The target is DNA polymerase III subunit chi from Betaproteobacteria.

Target sequence: MTRIEFFFNVEDKLRKVAELSGAAVGKGRKLMVLTPDRETAARLGHVLWTQAPTGFLPHCRLDHALAAETPILIDWNAGQVPHHDVLINLQQSQPAFFSRFTRLIEIVGADEEDKVHARARYKFYRDRGYELRSFDASGAAL

Starting minibinder sequence: GALDGLEFVREFPVAPDEVPEEYKEAKEPIRLRGDDGYDYFIWPRFNPETNLYKVVTFRRKRQ

Modelled complex:
């Protein structure tokens, strides 16, 4: 059953994604990052080249020929996703395919609009019996 | 020497459209400061036989 983790009050979501992705890749995990739009996906790609805490993190979009062998997949559209270890959600609604992953990571910003949408997702998962864990932006348990 | 303490981290093929434009013709490695006490060195080198970049990463422990 998918383990669901919320990170709250994250001021720089893309830097947080780079940090979490680096840790997961270091443990041999493969990730899907679901972004709200193409522009955010492009910005994350640039962050992974220039700001990753452990150096360059290999990434591509879902429709690339290298998708199955690339550790980090970044896309705003859901297609056939070859990875099953970690899903990072940057959208406001729950990803329809989240239960295909071992871990789901939800990133919540500091602004009230983002928190309202996150509370709805939290309730959605809780009402379905998923185990939920909450962390502050630094990763300390709440 | 200048190569002392360099440790191979990884290499990975990357499609050209996934490489930032400013790094496609870089003549020196990209240098990043890790938060783990290491400096990272990234070499995106184009391979015309495959039409892919081979991105090689090394690291060196900071003094």
């Amino acid at each position: 059953m998918t383990r669901i983790e919320f990170f709250f009050n994250v001021e720089d979501k893309l830097r947080k994604v780079a940090e979490l992705s680096g840790a997961a890749v270091g443990k041999g995990r493969k990730l899907m990052v679901l972004t709200p739009d193409r522009e955010t996906a492009a910005r994350l790609g640039h962050v992974l080249w220039t700001q990753a805490p452990t150096g360059f993190l290999p990434h591509c979009r879902l429709d690339h020929a290298l998708a199955a062998e690339t550790p980090i997949l970044i896309d705003w559209n859901a297609g056939q996703v070859p990875h099953h270890d970690v899903l990072i959600n940057l959208q406001q609604s729950q990803p329809a395919f989240f239960s295909r992953f071992t871990r789901l990571i939800e990133i919540v910003g500091a602004d009230e609009e983002d928190k309202v949408h996150a509370r709805a997702r939290y309730k959605f998962y809780r009402d379905r019996g998923y185990e939920l864990r909450s962390f502050d932006a630094s990763g300390a348990a709440l | 020497g200048a190569l002392d303490g360099l440790e191979f981290v990884r290499e990975f093929p990357v499609a050209p459209d996934e490489v930032p434009e400013e790094y496609k013709e870089a003549k020196e490695p990209i240098r990043l400061r890790g938060d783990d006490g290491y400096d990272y060195f990234i070499w995106p080198r184009f391979n015309p036989e495959t039409n892919l970049y081979k991105v090689v990463t090394f690291r060196r422990k900071r003094q």

All structures and binding outcomes described here were computed, and none was measured in an experiment.

## Design 1

A15G + Y23F + D35S changed three binder residues. Loop residue Ala15 had rested against the target's His64, helical Tyr23 against Trp49 and Thr50, and loop residue Asp35 had formed a backbone hydrogen bond with Pro53.

Predicted affinity rose sharply, making this the best design so far. Gly15 only grazed His64, while Phe23 and Ser35 kept their predecessors' contacts. Losing the tyrosine hydroxyl may have suited the hydrophobic Trp49, but this design could not separate the three effects.

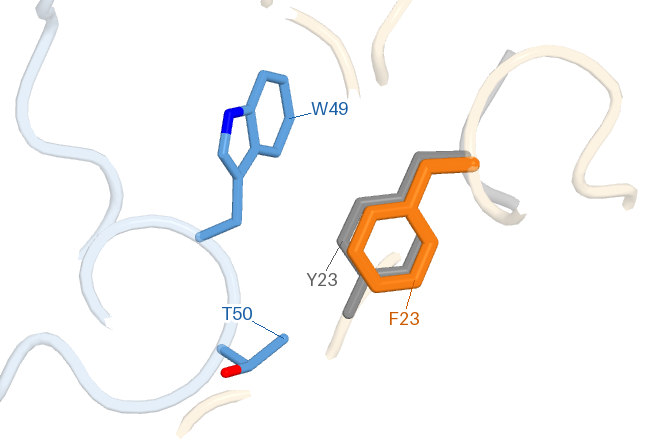
Y23F beside the target's Trp49 and Thr50, with the old side chain gray, the new one orange and target residues blue. The close-ups each come from a single predicted structure, whose polar contacts are dashed; the discussion ignores those that don't recur across predictions.

## Design 2

E18T shortened a binder loop residue that had touched the target's Cys60 and hydrogen-bonded to Trp49 through its own backbone.

The design was predicted to bind more tightly and became the best so far. Thr18 kept the bond and leaned on His59 instead of Cys60. A compact, uncharged side chain was probably easier to accommodate here.

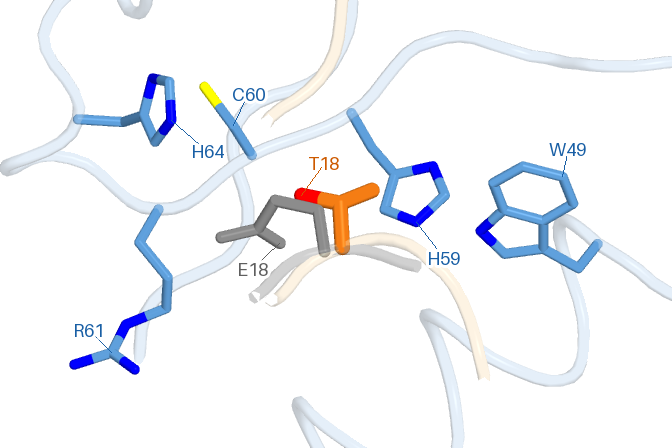
E18T with the target's Trp49, His59 and Cys60.

## Design 3

L32N put an amide on the binder's second strand, where leucine had lain against the target's Thr50 and Gly55.

Predicted affinity fell. Asn32 stayed on Thr50 and hydrogen-bonded to the Trp49 backbone, but left Gly55. In this setting, the new bond apparently did not repay the lost packing.

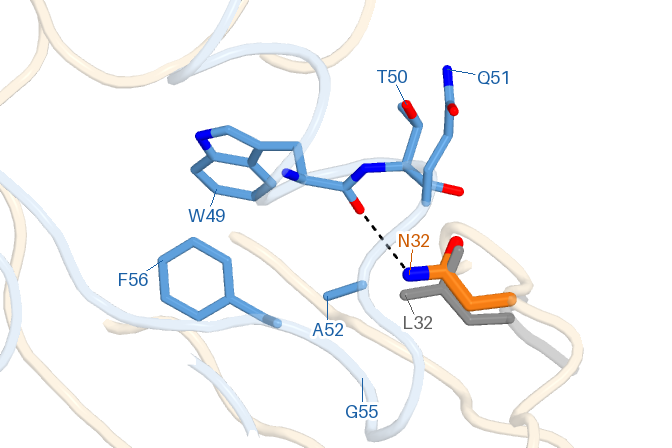
L32N with the target's Trp49, Thr50 and Gly55.

## Design 4

I42F enlarged a residue on the binder's third strand that had contacted the target's Gly55 and Phe56.

Predicted binding became much weaker. Phe42 reached Trp49 and Phe56, while the binder's Ile30 lost Trp49. The ring probably crowded an already filled space.

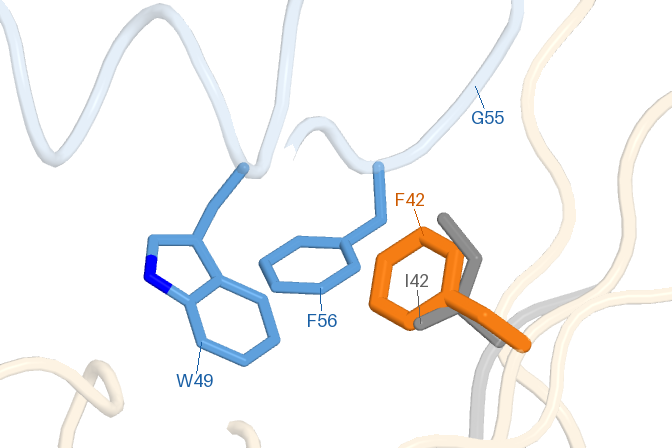
I42F with the target's Trp49, Gly55 and Phe56.

## Design 5

L32Y + S35L + L52F added bulk at three binder positions. Leu32 had touched the target's Thr50 and Gly55, Ser35 had bonded to the Pro53 backbone, and Leu52, on the fifth strand, had met Leu66.

Predicted affinity dropped steeply. Both new rings merely brushed the target, and Leu35 touched Pro53 without the hydrogen bond. The larger side chains seemed to fit less closely.

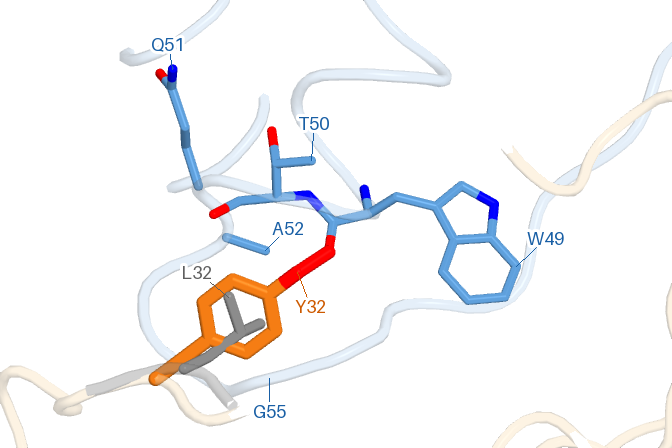
L32Y with the target's Thr50, Ala52 and Gly55.

## Design 6

In V19L + L32N + N51K, the binder's loop residue Val19 had rested on the target's Trp49, and Leu32 on Thr50 and Gly55. Asn51, on the fifth strand, had no lasting contact.

This design was predicted to bind far more weakly. Leu19 kept Trp49, Asn32 touched Gly55 without a hydrogen bond, and Lys51 stayed clear of the target. An unpaired amide may have been costly, and the binder's Arg10 also lost the target's Pro58.

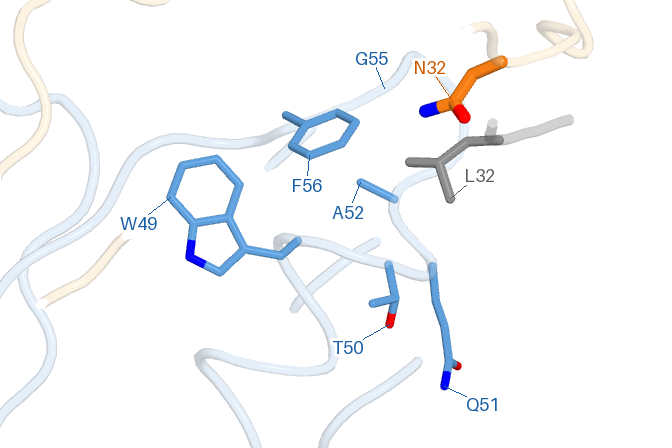
L32N with the target's Thr50 and Gly55.

## Design 7

Y40L removed a ring from the binder's third strand that had covered the target's Thr54 and Gly55.

Predicted affinity fell markedly. Leu40 kept both contacts and added Pro53, although the binder's Leu32 lost Gly55. Glycine leaves the backbone exposed, and a flat ring may have covered it better than a branched chain.

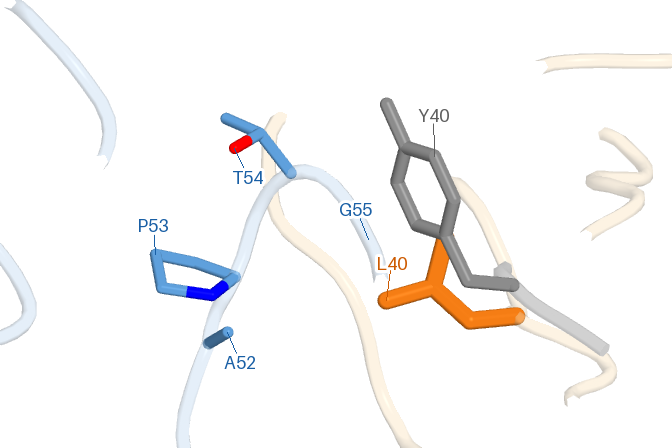
Y40L with the target's Pro53, Thr54 and Gly55.

## Design 8

R10M + V14W + P44Q altered the binder's first strand and a loop. Arg10 had hydrogen-bonded to the target's Phe56 backbone and touched Pro58, Val14 had met Phe56, and Pro44 had met Trp49.

Predicted binding was far weaker, with no reliable model of the complex. Losing the arginine's bond or crowding by tryptophan could have contributed.

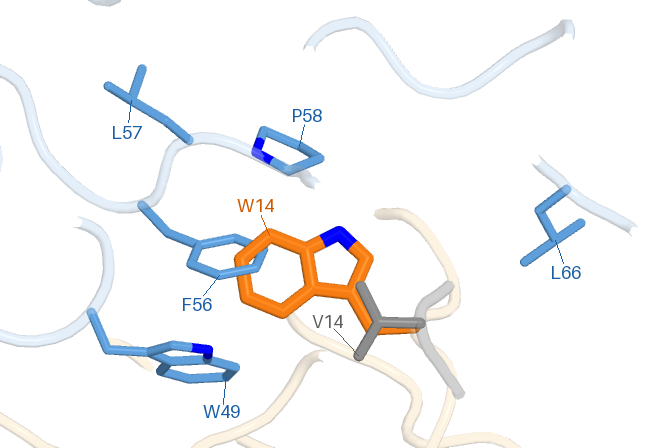
V14W laid onto the earlier design's pose, near the target's Trp49, Phe56 and Pro58.

## Design 9

F23H + L32N + L52M replaced three hydrophobic binder residues. Phe23 had contacted the target's Trp49 and Thr50, Leu32 Thr50 and Gly55, and Leu52 Leu66.

A large fall in predicted affinity followed. Met52 kept Leu66, and Asn32 touched Thr50 and bonded to the target's Ala52 backbone. His23 made no lasting contact, and the binder's Glu22 lost its bond to the target's His46, suggesting that the binder's helix had loosened its hold.

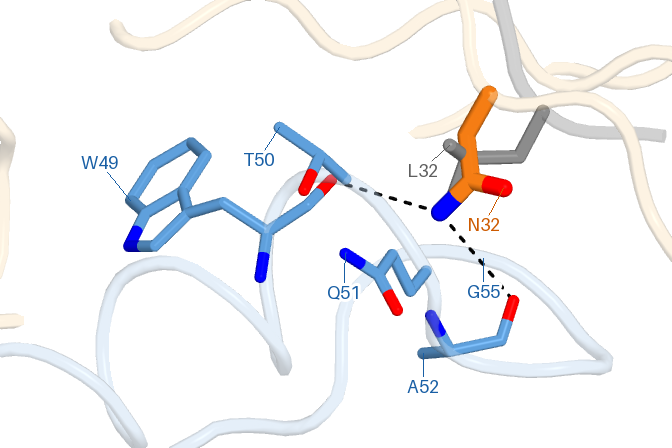
L32N with the target's Thr50 and Ala52.

## Design 10

L32E introduced a charge where the binder's leucine had met the target's Thr50 and Gly55.

The design was predicted to bind much more weakly. Glu32 retained only Thr50. Unlike an amide, a carboxylate cannot donate a hydrogen bond to a backbone carbonyl, so it was probably sheltered from water without compensation.

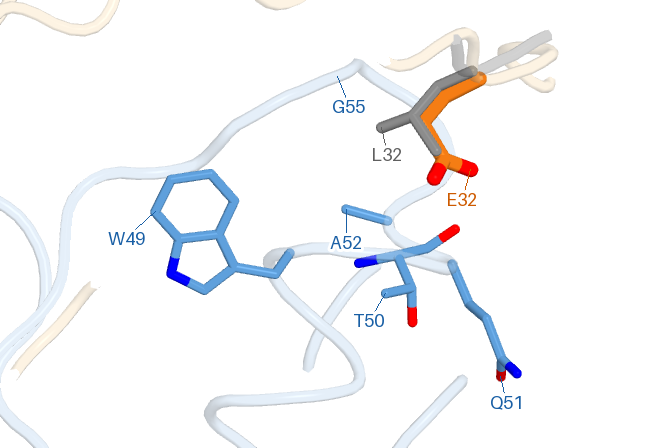
L32E with the target's Thr50 and Gly55.

## Design 11

S35D restored the binder's original aspartate in place of the serine whose backbone had bonded to the target's Pro53.

Predicted affinity fell sharply, implying that Ser35 had contributed to the gain in Design 1. Asp35 kept the bond and also pressed against Pro53, so its contacts did not explain the loss. A charge beside the nonpolar proline may have been unfavorable.

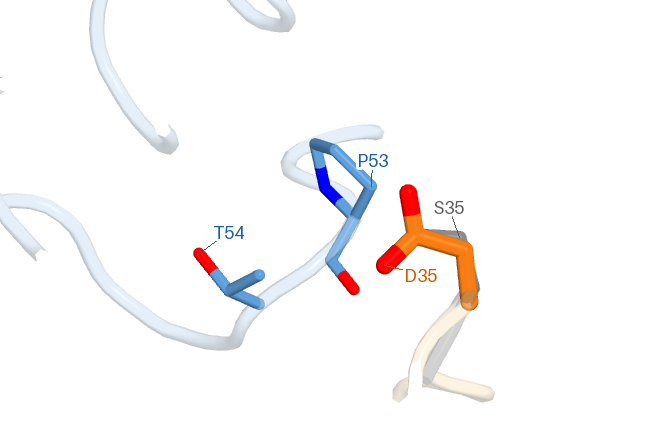
S35D with the target's Pro53 and Thr54.

## Design 12

V19F + E22Y + Y40V added two rings to the binder and removed one. Val19 had touched the target's Trp49, helical Glu22 had hydrogen-bonded to His46, and Tyr40 had covered Thr54 and Gly55.

Predicted binding weakened greatly, and the binder could not be placed with confidence. Losing the Tyr40 ring was a plausible cause, as in Design 7, though not the only one.

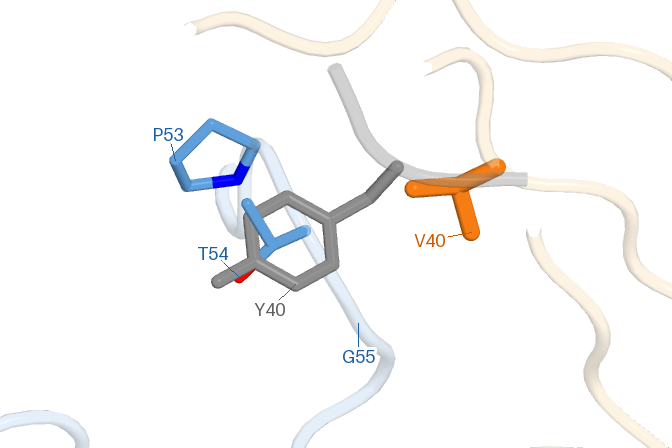
Y40V with the target's Pro53, Thr54 and Gly55.

## Design 13

I30R + L32F + Y40R changed the binder's second and third strands. Ile30 had contacted the target's Trp49, Leu32 Thr50 and Gly55, and Tyr40 Thr54 and Gly55.

Predicted affinity was far lower, and the bound arrangement was uncertain. Two long, charged side chains were probably ill suited to this uncharged patch.

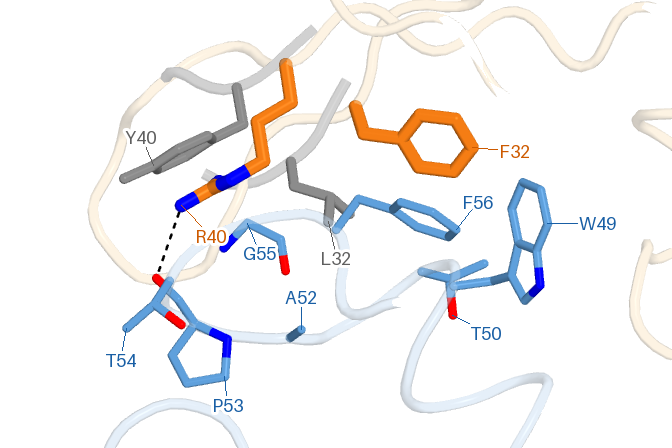
Y40R and L32F with the target's Thr50, Thr54 and Gly55.

## Design 14

In F12W + I30A + L32Q, the binder's first-strand Phe12 had lain on the target's Pro58, Thr70 and Pro71, Ile30 on Trp49, and Leu32 on Thr50 and Gly55.

The result was much weaker predicted binding. Trp12 exchanged Thr70 for Glu69, and Gln32 kept Thr50 and bonded to the Trp49 backbone. Ala30 no longer reached the target, possibly leaving a gap beside Trp49.

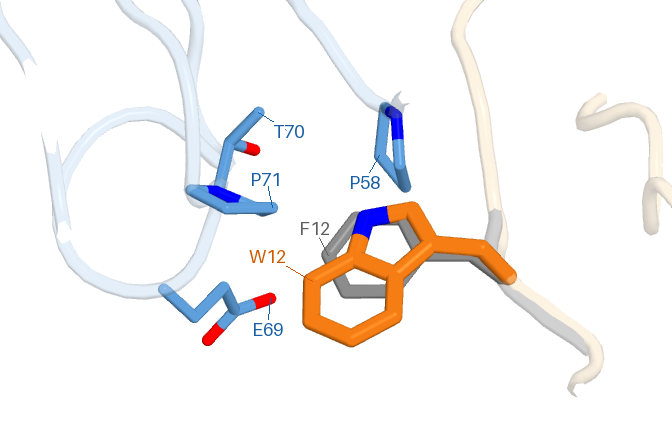
F12W with the target's Pro58, Glu69, Thr70 and Pro71.

## Design 15

T18A + F23P + I30L changed three binder residues that had all contacted the target's Trp49. Thr18 had also touched His59, and Phe23 Thr50.

Predicted affinity fell a long way, and no dependable binding mode emerged. Proline removed an aromatic contact and may have distorted the helix, although its effect was not isolated.

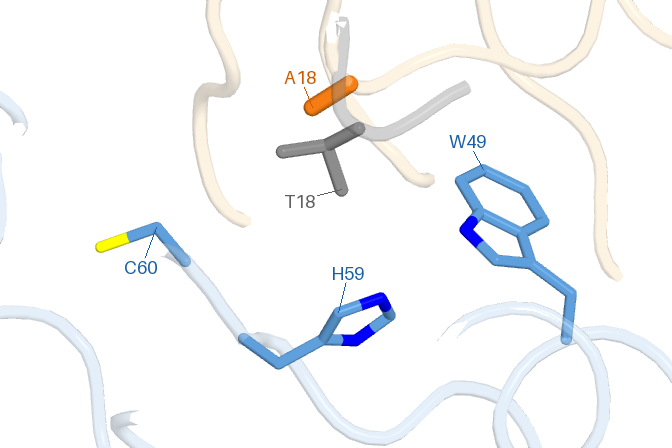
T18A laid onto the earlier design's pose, near the target's Trp49, His59 and Cys60.

## Design 16

V14T + Y40F + L52W altered three binder strands. Val14 had met the target's Phe56, Tyr40 Thr54 and Gly55, and Leu52 Leu66.

The design was predicted to bind far more weakly, without a trustworthy pose. A polar group beside Phe56, the missing tyrosine hydroxyl or the bulky tryptophan could each have been responsible.

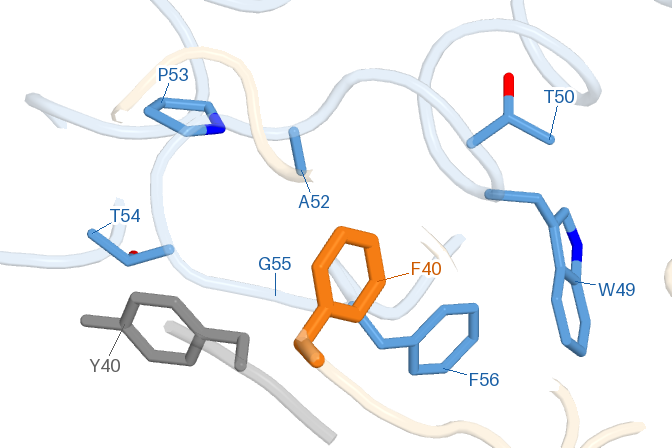
Y40F with the target's Thr54, Gly55 and Phe56.

## Design 17

D36L replaced a binder loop aspartate that had only skimmed the target's Pro53 and Thr54.

Predicted affinity dropped substantially. Leu36 found no stable contact, while the binder's Ile30 lost Trp49 and Leu32 lost Gly55. Aspartate often stabilizes turns, so the effect may have come through the loop's shape.

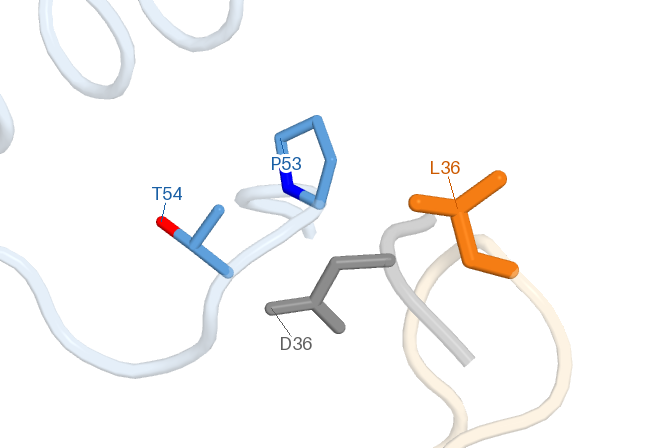
D36L with the target's Pro53 and Thr54.

## Design 18

In A2P + V19L + L32N, Ala2, near the binder's N-terminus, had made no lasting contact. Val19 had touched the target's Trp49, and Leu32 Thr50 and Gly55.

Predicted affinity rose, and all three changes were kept. Pro2 stayed off the target, Leu19 retained Trp49, and Asn32 both bonded to the Trp49 backbone and packed against Phe56. The binder's Arg10 gained a bond to the Thr54 backbone.

Design 6 had shared V19L + L32N and differed only at two positions without steady target contacts, so direct contacts there could not explain the opposite outcomes. The value of Asn32 seemed to depend on how the surrounding interface settled.

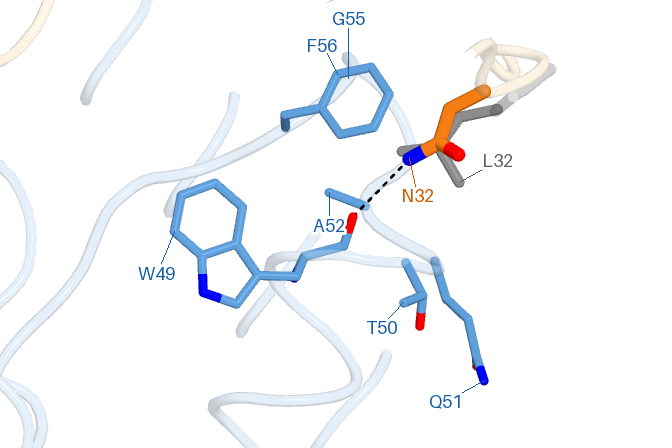
L32N with the target's Trp49 and Phe56.

## What the predictions favor

Design 18 was the best overall, carrying A2P + A15G + E18T + V19L + Y23F + L32N + D35S. It had a confidently modelled interface and was predicted to bind far more tightly than the starting design.

Final sequence: GPLDGLEFVREFPVGPDTLPEEFKEAKEPIRNRGSDGYDYFIWPRFNPETNLYKVVTFRRKRQ

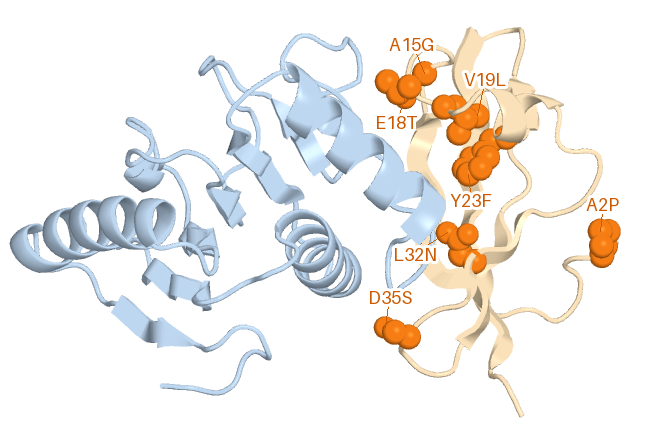
The final complex, with the target pale blue, the binder pale orange and side chains that differ from the start as orange spheres.

The predictions favored close hydrophobic packing around the target's Trp49 and Phe56, supplied by the binder's Val14, Leu19, Pro20, Phe23, Ile30 and Ile42. Tyr40 covered the target's Thr54 to Phe56, Phe12 lay on Pro58 and Pro71, and Pro13 and Leu52 met Leu66.

Hydrogen bonds complemented this packing. Small, uncharged residues were preferred at binder positions 18 and 35, whose backbones bonded to the target's Trp49 and Pro53. The binder's Arg10 reached the target's backbone, and Asp17 bonded to His64. Position 32 favored leucine over asparagine, except in the combination where the amide both bonded to Trp49 and packed on Phe56.

The clearest things to avoid, each predicted to weaken binding on its own, were a negative charge at binder position 32 or 35, a bulky ring at 42, and leucine in place of Tyr40 or Asp36.